Target, an AAA family ATPase from the Terrabacteria group (possibly a single domain): MSHGESFFRIAESQFRGNGLYFLDEPEAALSPQRQLALLRKICMCVKNGAQFFIVTHSPILLGIPYAQILSFDEDGIHVTEYEDTDSYLVTSLFINRREYILKQILEDEQSYN

Starting minibinder, 70 residues: MKLSELIDGEIFIMIKIEDSEKNIKLLEKYIKLLKEGKIKPEILYETEDVYVYRFDKASSLEELLKKVEK

The site centred on the target's strands around L20–D24, Q51–V55 and Q68–F72, with helical residues such as F7, V46 and L62 alongside. The binder's first and third strands paired with this sheet, and its helices covered neighbouring hydrophobic side chains. All structures and effects on binding were computed from predicted interfaces, not measured.

## Variant 1: third strand and second helix

The sequence containing F55Q and L61Y was predicted to bind far more loosely than the parent sequence, the best design so far. Binder F55 had rested on target L20 and F22, and binder L61 on target F53. The variant could not be placed reliably, so neither substitution could be singled out.

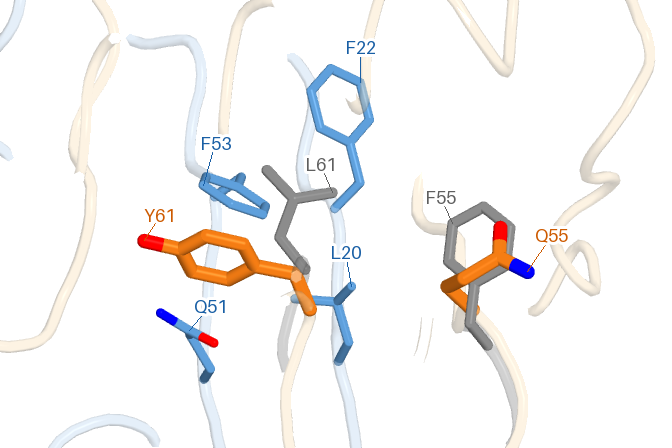
F55Q and L61Y near target L20, F22, Q51 and F53, with old side chains gray, new ones orange and target residues blue. Each close-up shows one of several predicted models, with close polar atoms joined by dashes; the text goes by what most predictions agree on, which may be fewer bonds.

## Variant 2: first helix

The N23E/E28K variant gained predicted affinity and became the parent sequence. Binder N23 had hydrogen-bonded to target Q68, whereas the longer glutamate bonded to Q51 and lay against F53. Binder position 28 stayed on target I77. Binder S20 took up the bond to Q68, and the first strand's pairing shifted by one residue, so the gain may reflect broader rearrangement.

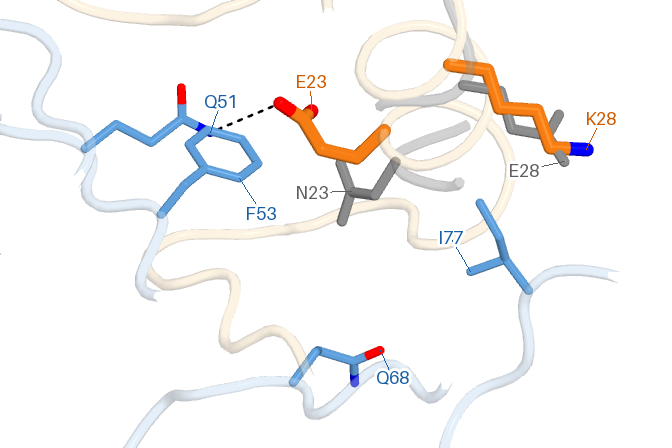
N23E and E28K near target Q51, F53, Q68 and I77.

## Variant 3: first strand and a loop

I15V with V50I left the binder's predicted potency about the same, and neither was kept. The shorter V15 lost target A67 but retained V46, F52 and I64, while binder position 50 exchanged target P26 for A29.

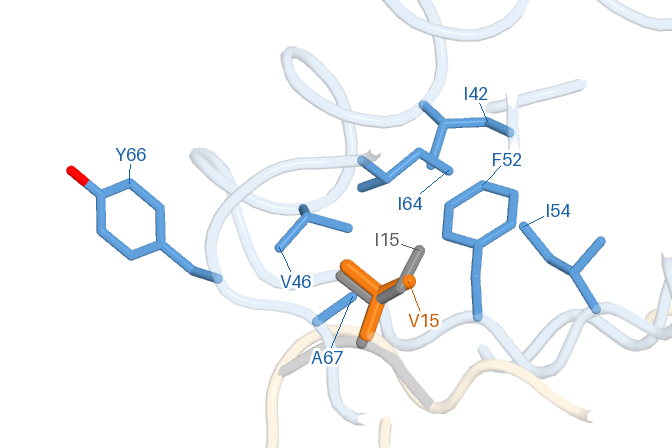
I15V among target V46, F52, I64 and A67.

## Variant 4: polar positions

The sequence containing S20A, E23N and S59N bound with essentially unchanged modelled tightness and was set aside. Binder A20 lost the hydrogen bond to target Q68, but N23 returned to that partner, leaving Q51 and F53. Binder N59, like serine, bonded to the target's G19 backbone. Glutamate at 23 therefore seemed dispensable in this combination.

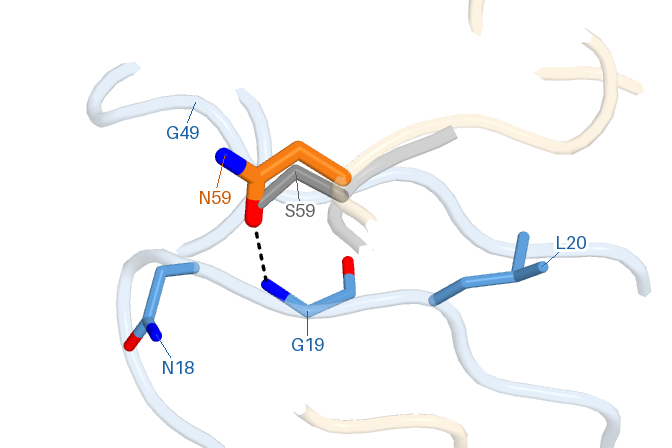
S59N beside target N18, G19 and L20.

## Variant 5: position 27

The L27V variant kept its predicted affinity and was not adopted. Both side chains touched target F53, suggesting that a smaller aliphatic group sufficed.

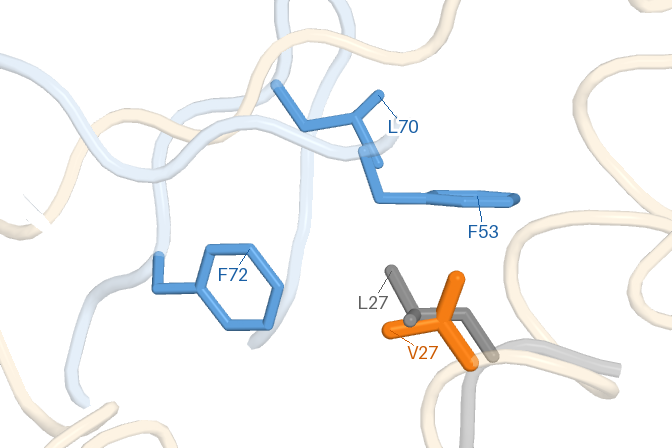
L27V near target F53, L70 and F72.

## Variant 6: position 52

V52P rendered the binder less potent in the prediction and was dropped. Valine had nestled among target F7, F15 and L23, but proline reached only F7, and neighbouring binder Y51 lost its backbone bond to target D24. Proline lacks an amide hydrogen and constrains the backbone, so it probably disturbed the third strand.

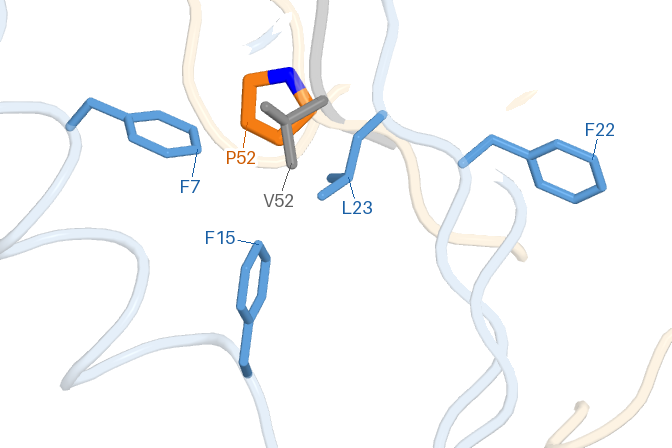
V52P near target F7, F15 and L23.

## Variant 7: first and third strands

The sequence containing M14I and V52W was predicted to bind more loosely and was discarded. Binder I14 kept its backbone bond to target Q68 but no longer packed against it. Binder W52 added target I10, A11 and P26 to valine's partners, yet nearby binder Y45, V50 and R54 lost contacts. The bulky ring may have displaced its neighbours, although M14I could also have contributed.

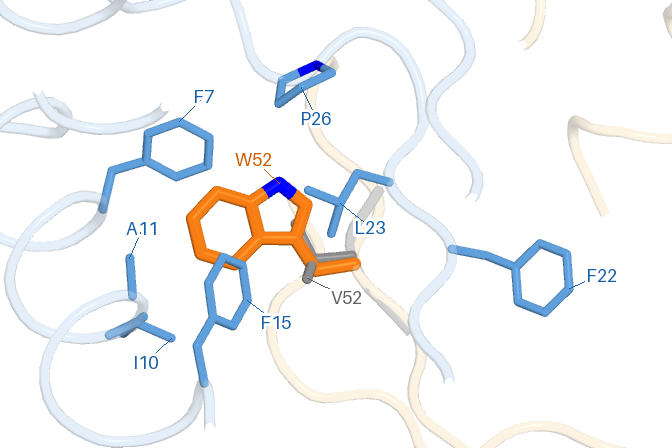
V52W among target F7, I10, A11, F15, L23 and P26.

## Variant 8: position 12

The F12M variant gained computed affinity and became the parent sequence. Methionine kept phenylalanine's contacts with target F53, V55 and F72 and its backbone bond to L70. A flexible side chain may fit this aromatic surface more comfortably, but the contacts did not explain the gain.

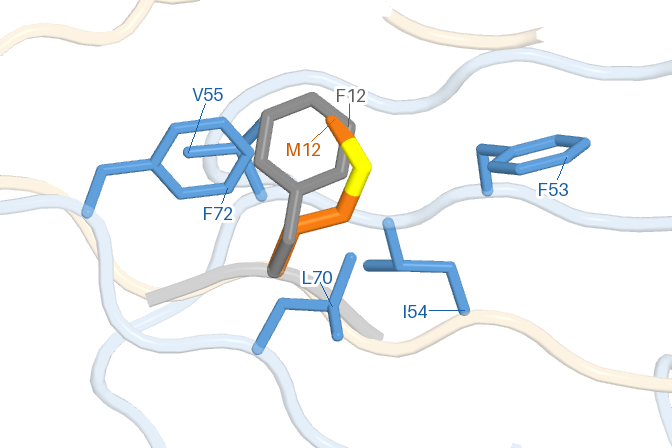
F12M against target F53, V55, L70 and F72.

## Variant 9: position 24

I24W made the binder neither more nor less potent in the model and was not retained. Tryptophan stayed on target I77 and traded L70 for F72, while binder K28 lost its contact with I77. The added bulk apparently just redistributed the packing.

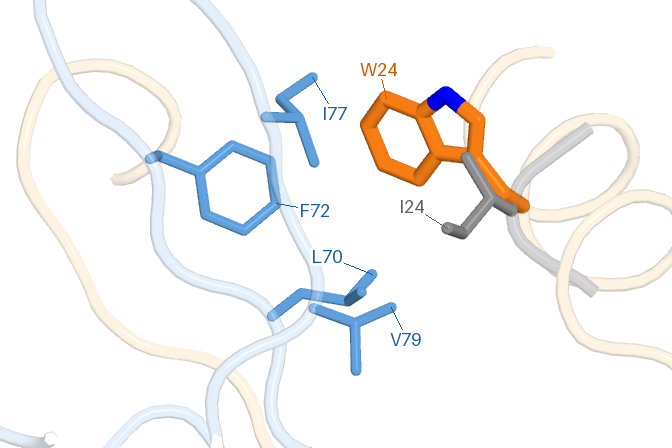
I24W near target L70, F72 and I77.

## Variant 10: position 17

The sequence containing I17V was expected to bind about as tightly, leaving the parent sequence in place. Both residues touched target Q68, so the extra methyl group in this binder loop seemed to matter little.

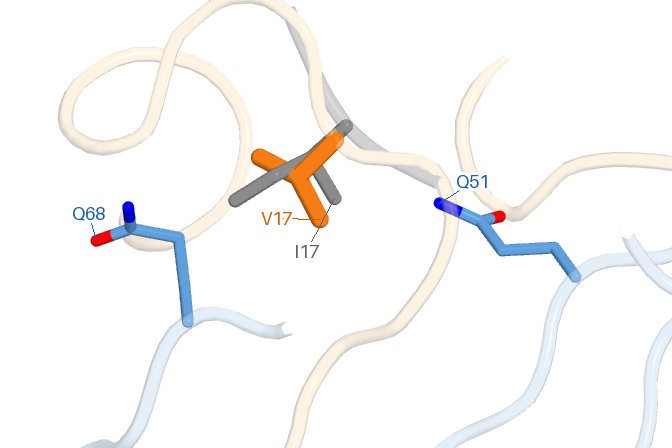
I17V beside target Q51 and Q68.

## Variant 11: first helix and a loop

The E23K/K28R/S59R variant lost much of its predicted affinity and was rejected. Binder K23 made no lasting contact where glutamate had engaged target Q51 and F53. Binder R28 remained on target I77, but R59 only grazed G19, losing serine's hydrogen bond. Binder K16 also lost its bonds to target G49 and Q51. Long cationic side chains may suit this region poorly, though none was tested alone.

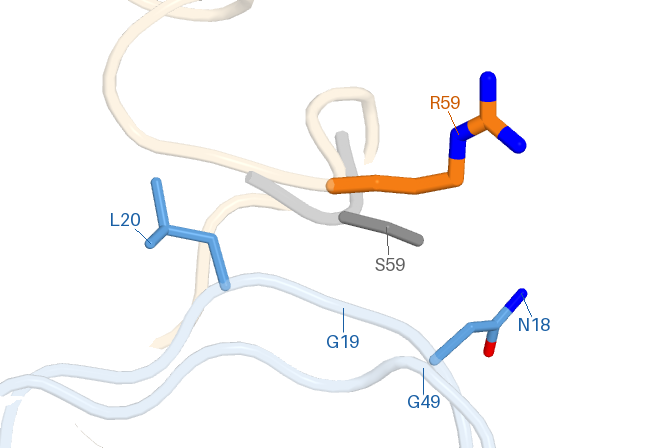
S59R near target G19, L20 and G49.

## Variant 12: first strand

Together, I11Y, I13V and I15L raised the binder's predicted potency, and all were carried forward. Binder I11 had offered only a backbone bond to target T56. Tyrosine kept this, packed against L62, I69, S71, T80 and T85, and hydrogen-bonded to the D86 backbone. Binder V13 retained target L62 but gave up packing on I54, I64 and I69, while L15 added target A67. Tyrosine's reach was a plausible, though unisolated, source of the gain.

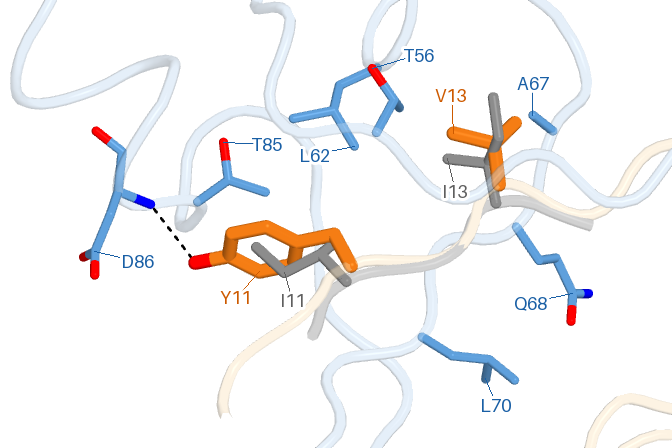
I11Y and I13V near target T56, L62, T85 and D86.

## Variant 13: position 51

The sequence containing Y51E bound with about the same modelled tightness and was not kept. The backbone bond to target D24 survived despite the neighbouring like charges, suggesting that this position contributed mainly through its main chain.

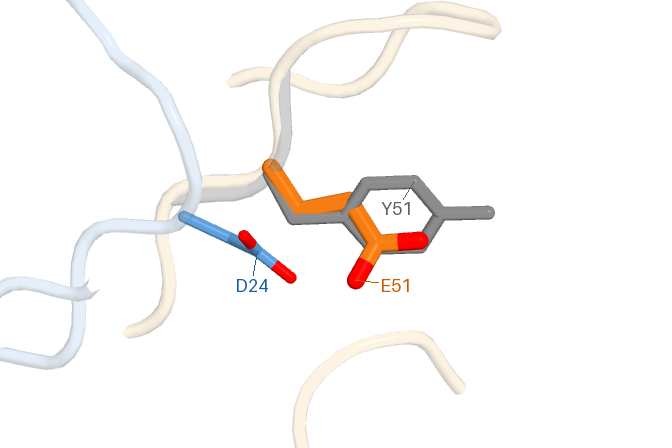
Y51E beside target D24.

## Variant 14: first strand and second helix

The E10Q/V13A/L61F variant showed a large loss of predicted affinity and was abandoned. Binder Q10 escaped a like-charge approach to target E25 but lost the hydrogen bond to H57, and A13 no longer reached target L62. Binder F61 added target L20 and F22 to its F53 contact. Lost bonding, a cavity or crowding could each have been responsible.

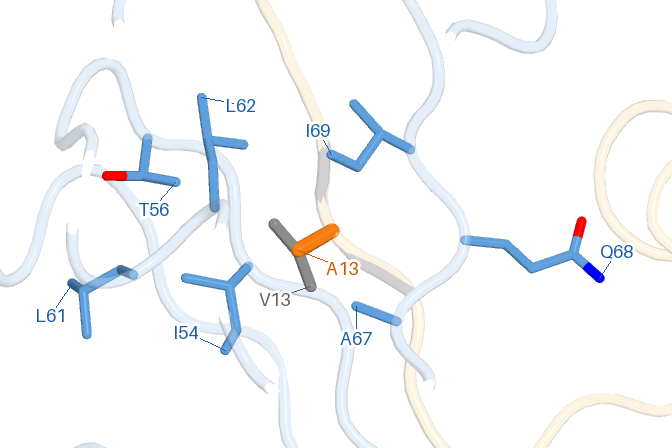
V13A near target I54, L62 and I69.

## Variant 15: first helix, third strand and a loop

S20V, F55Y and S59N rendered the binder more potent in the prediction, giving a new parent sequence. Both serines had by now only skimmed the target. Binder V20 packed on target Q68, and N59 hydrogen-bonded to the G19 backbone. Binder Y55 preserved phenylalanine's contacts with target L20 and F22. Firmer peripheral contacts may have helped, although S59N had brought no net gain in variant 4.

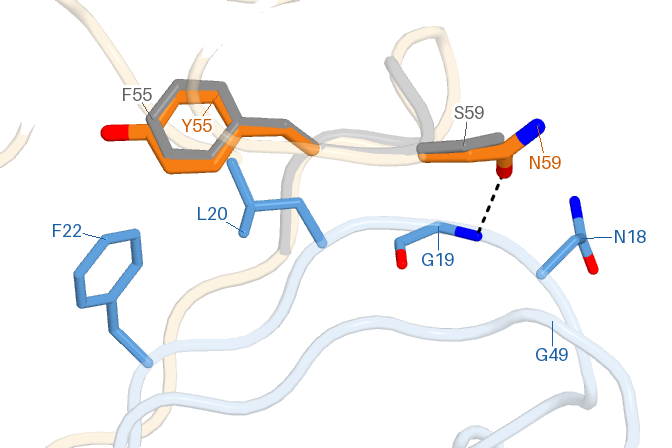
F55Y and S59N near target G19, L20 and F22.

## Variant 16: amino-terminal loop and second strand

The sequence containing S4P, I7S and Y45F was predicted to bind about as tightly and was not adopted. Binder P4 lost the bonds to target D24, and S7 largely withdrew from target F72, which binder L6 now contacted, perhaps compensating. Binder F45 matched tyrosine's packing on target S6, F7 and I10.

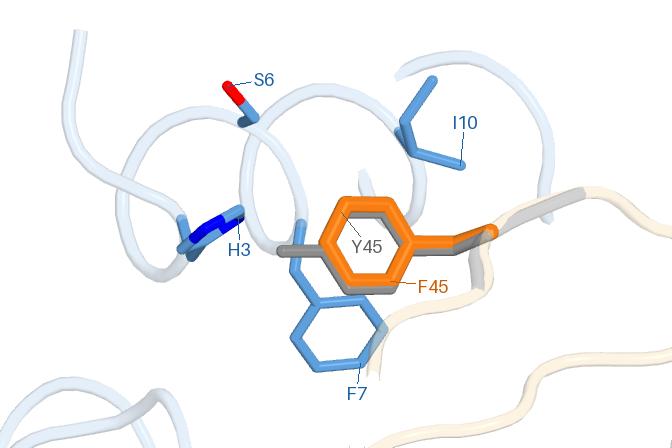
Y45F against target S6, F7 and I10.

## The final design

Variant 15 was the best overall, with a confidently modelled interface and far stronger predicted binding than the start. It carried I11Y, F12M, I13V, I15L, S20V, N23E, E28K, F55Y and S59N.

Final sequence: MKLSELIDGEYMVMLKIEDVEKEIKLLKKYIKLLKEGKIKPEILYETEDVYVYRYDKANSLEELLKKVEK

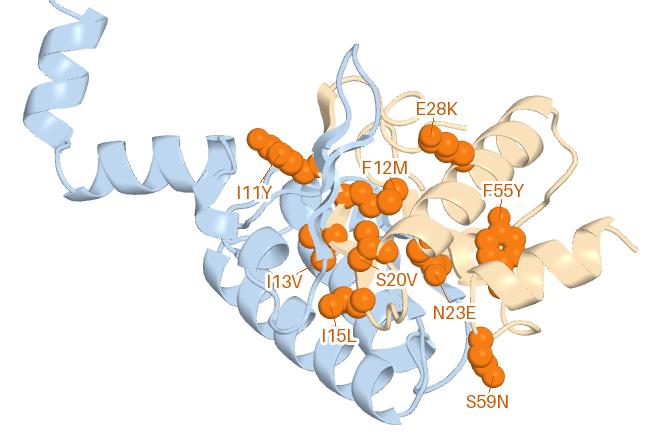
The final complex, with the target pale blue, the binder pale orange and side chains differing from the start as orange spheres.

The predictions favoured a binder that completed the target's sheet, with positions 9–15 pairing along target F52–T56 and Q68–F72, and positions 51–55 along L20–D24. On the first strand, the preferred designs had tyrosine at 11 reaching towards target D86, methionine at 12 over F53 and F72, and aliphatic residues at 13 and 15 against L62 and V46. They also had valine at 52 against target F7, F15 and L23, an aromatic residue at 55 over L20 and F22, and leucine at 61 on F53. Hydrogen-bonding residues suited binder positions 10, 23 and 59, while 17, 24, 27 and 51 tolerated the changes tried.

Proline at 52 was disfavoured outright. On the weaker evidence of combined substitutions, the predictions also argued against tryptophan at 52, aromatics at 61, glutamine at 55, alanine at 13, and long cationic side chains at 23 and 59.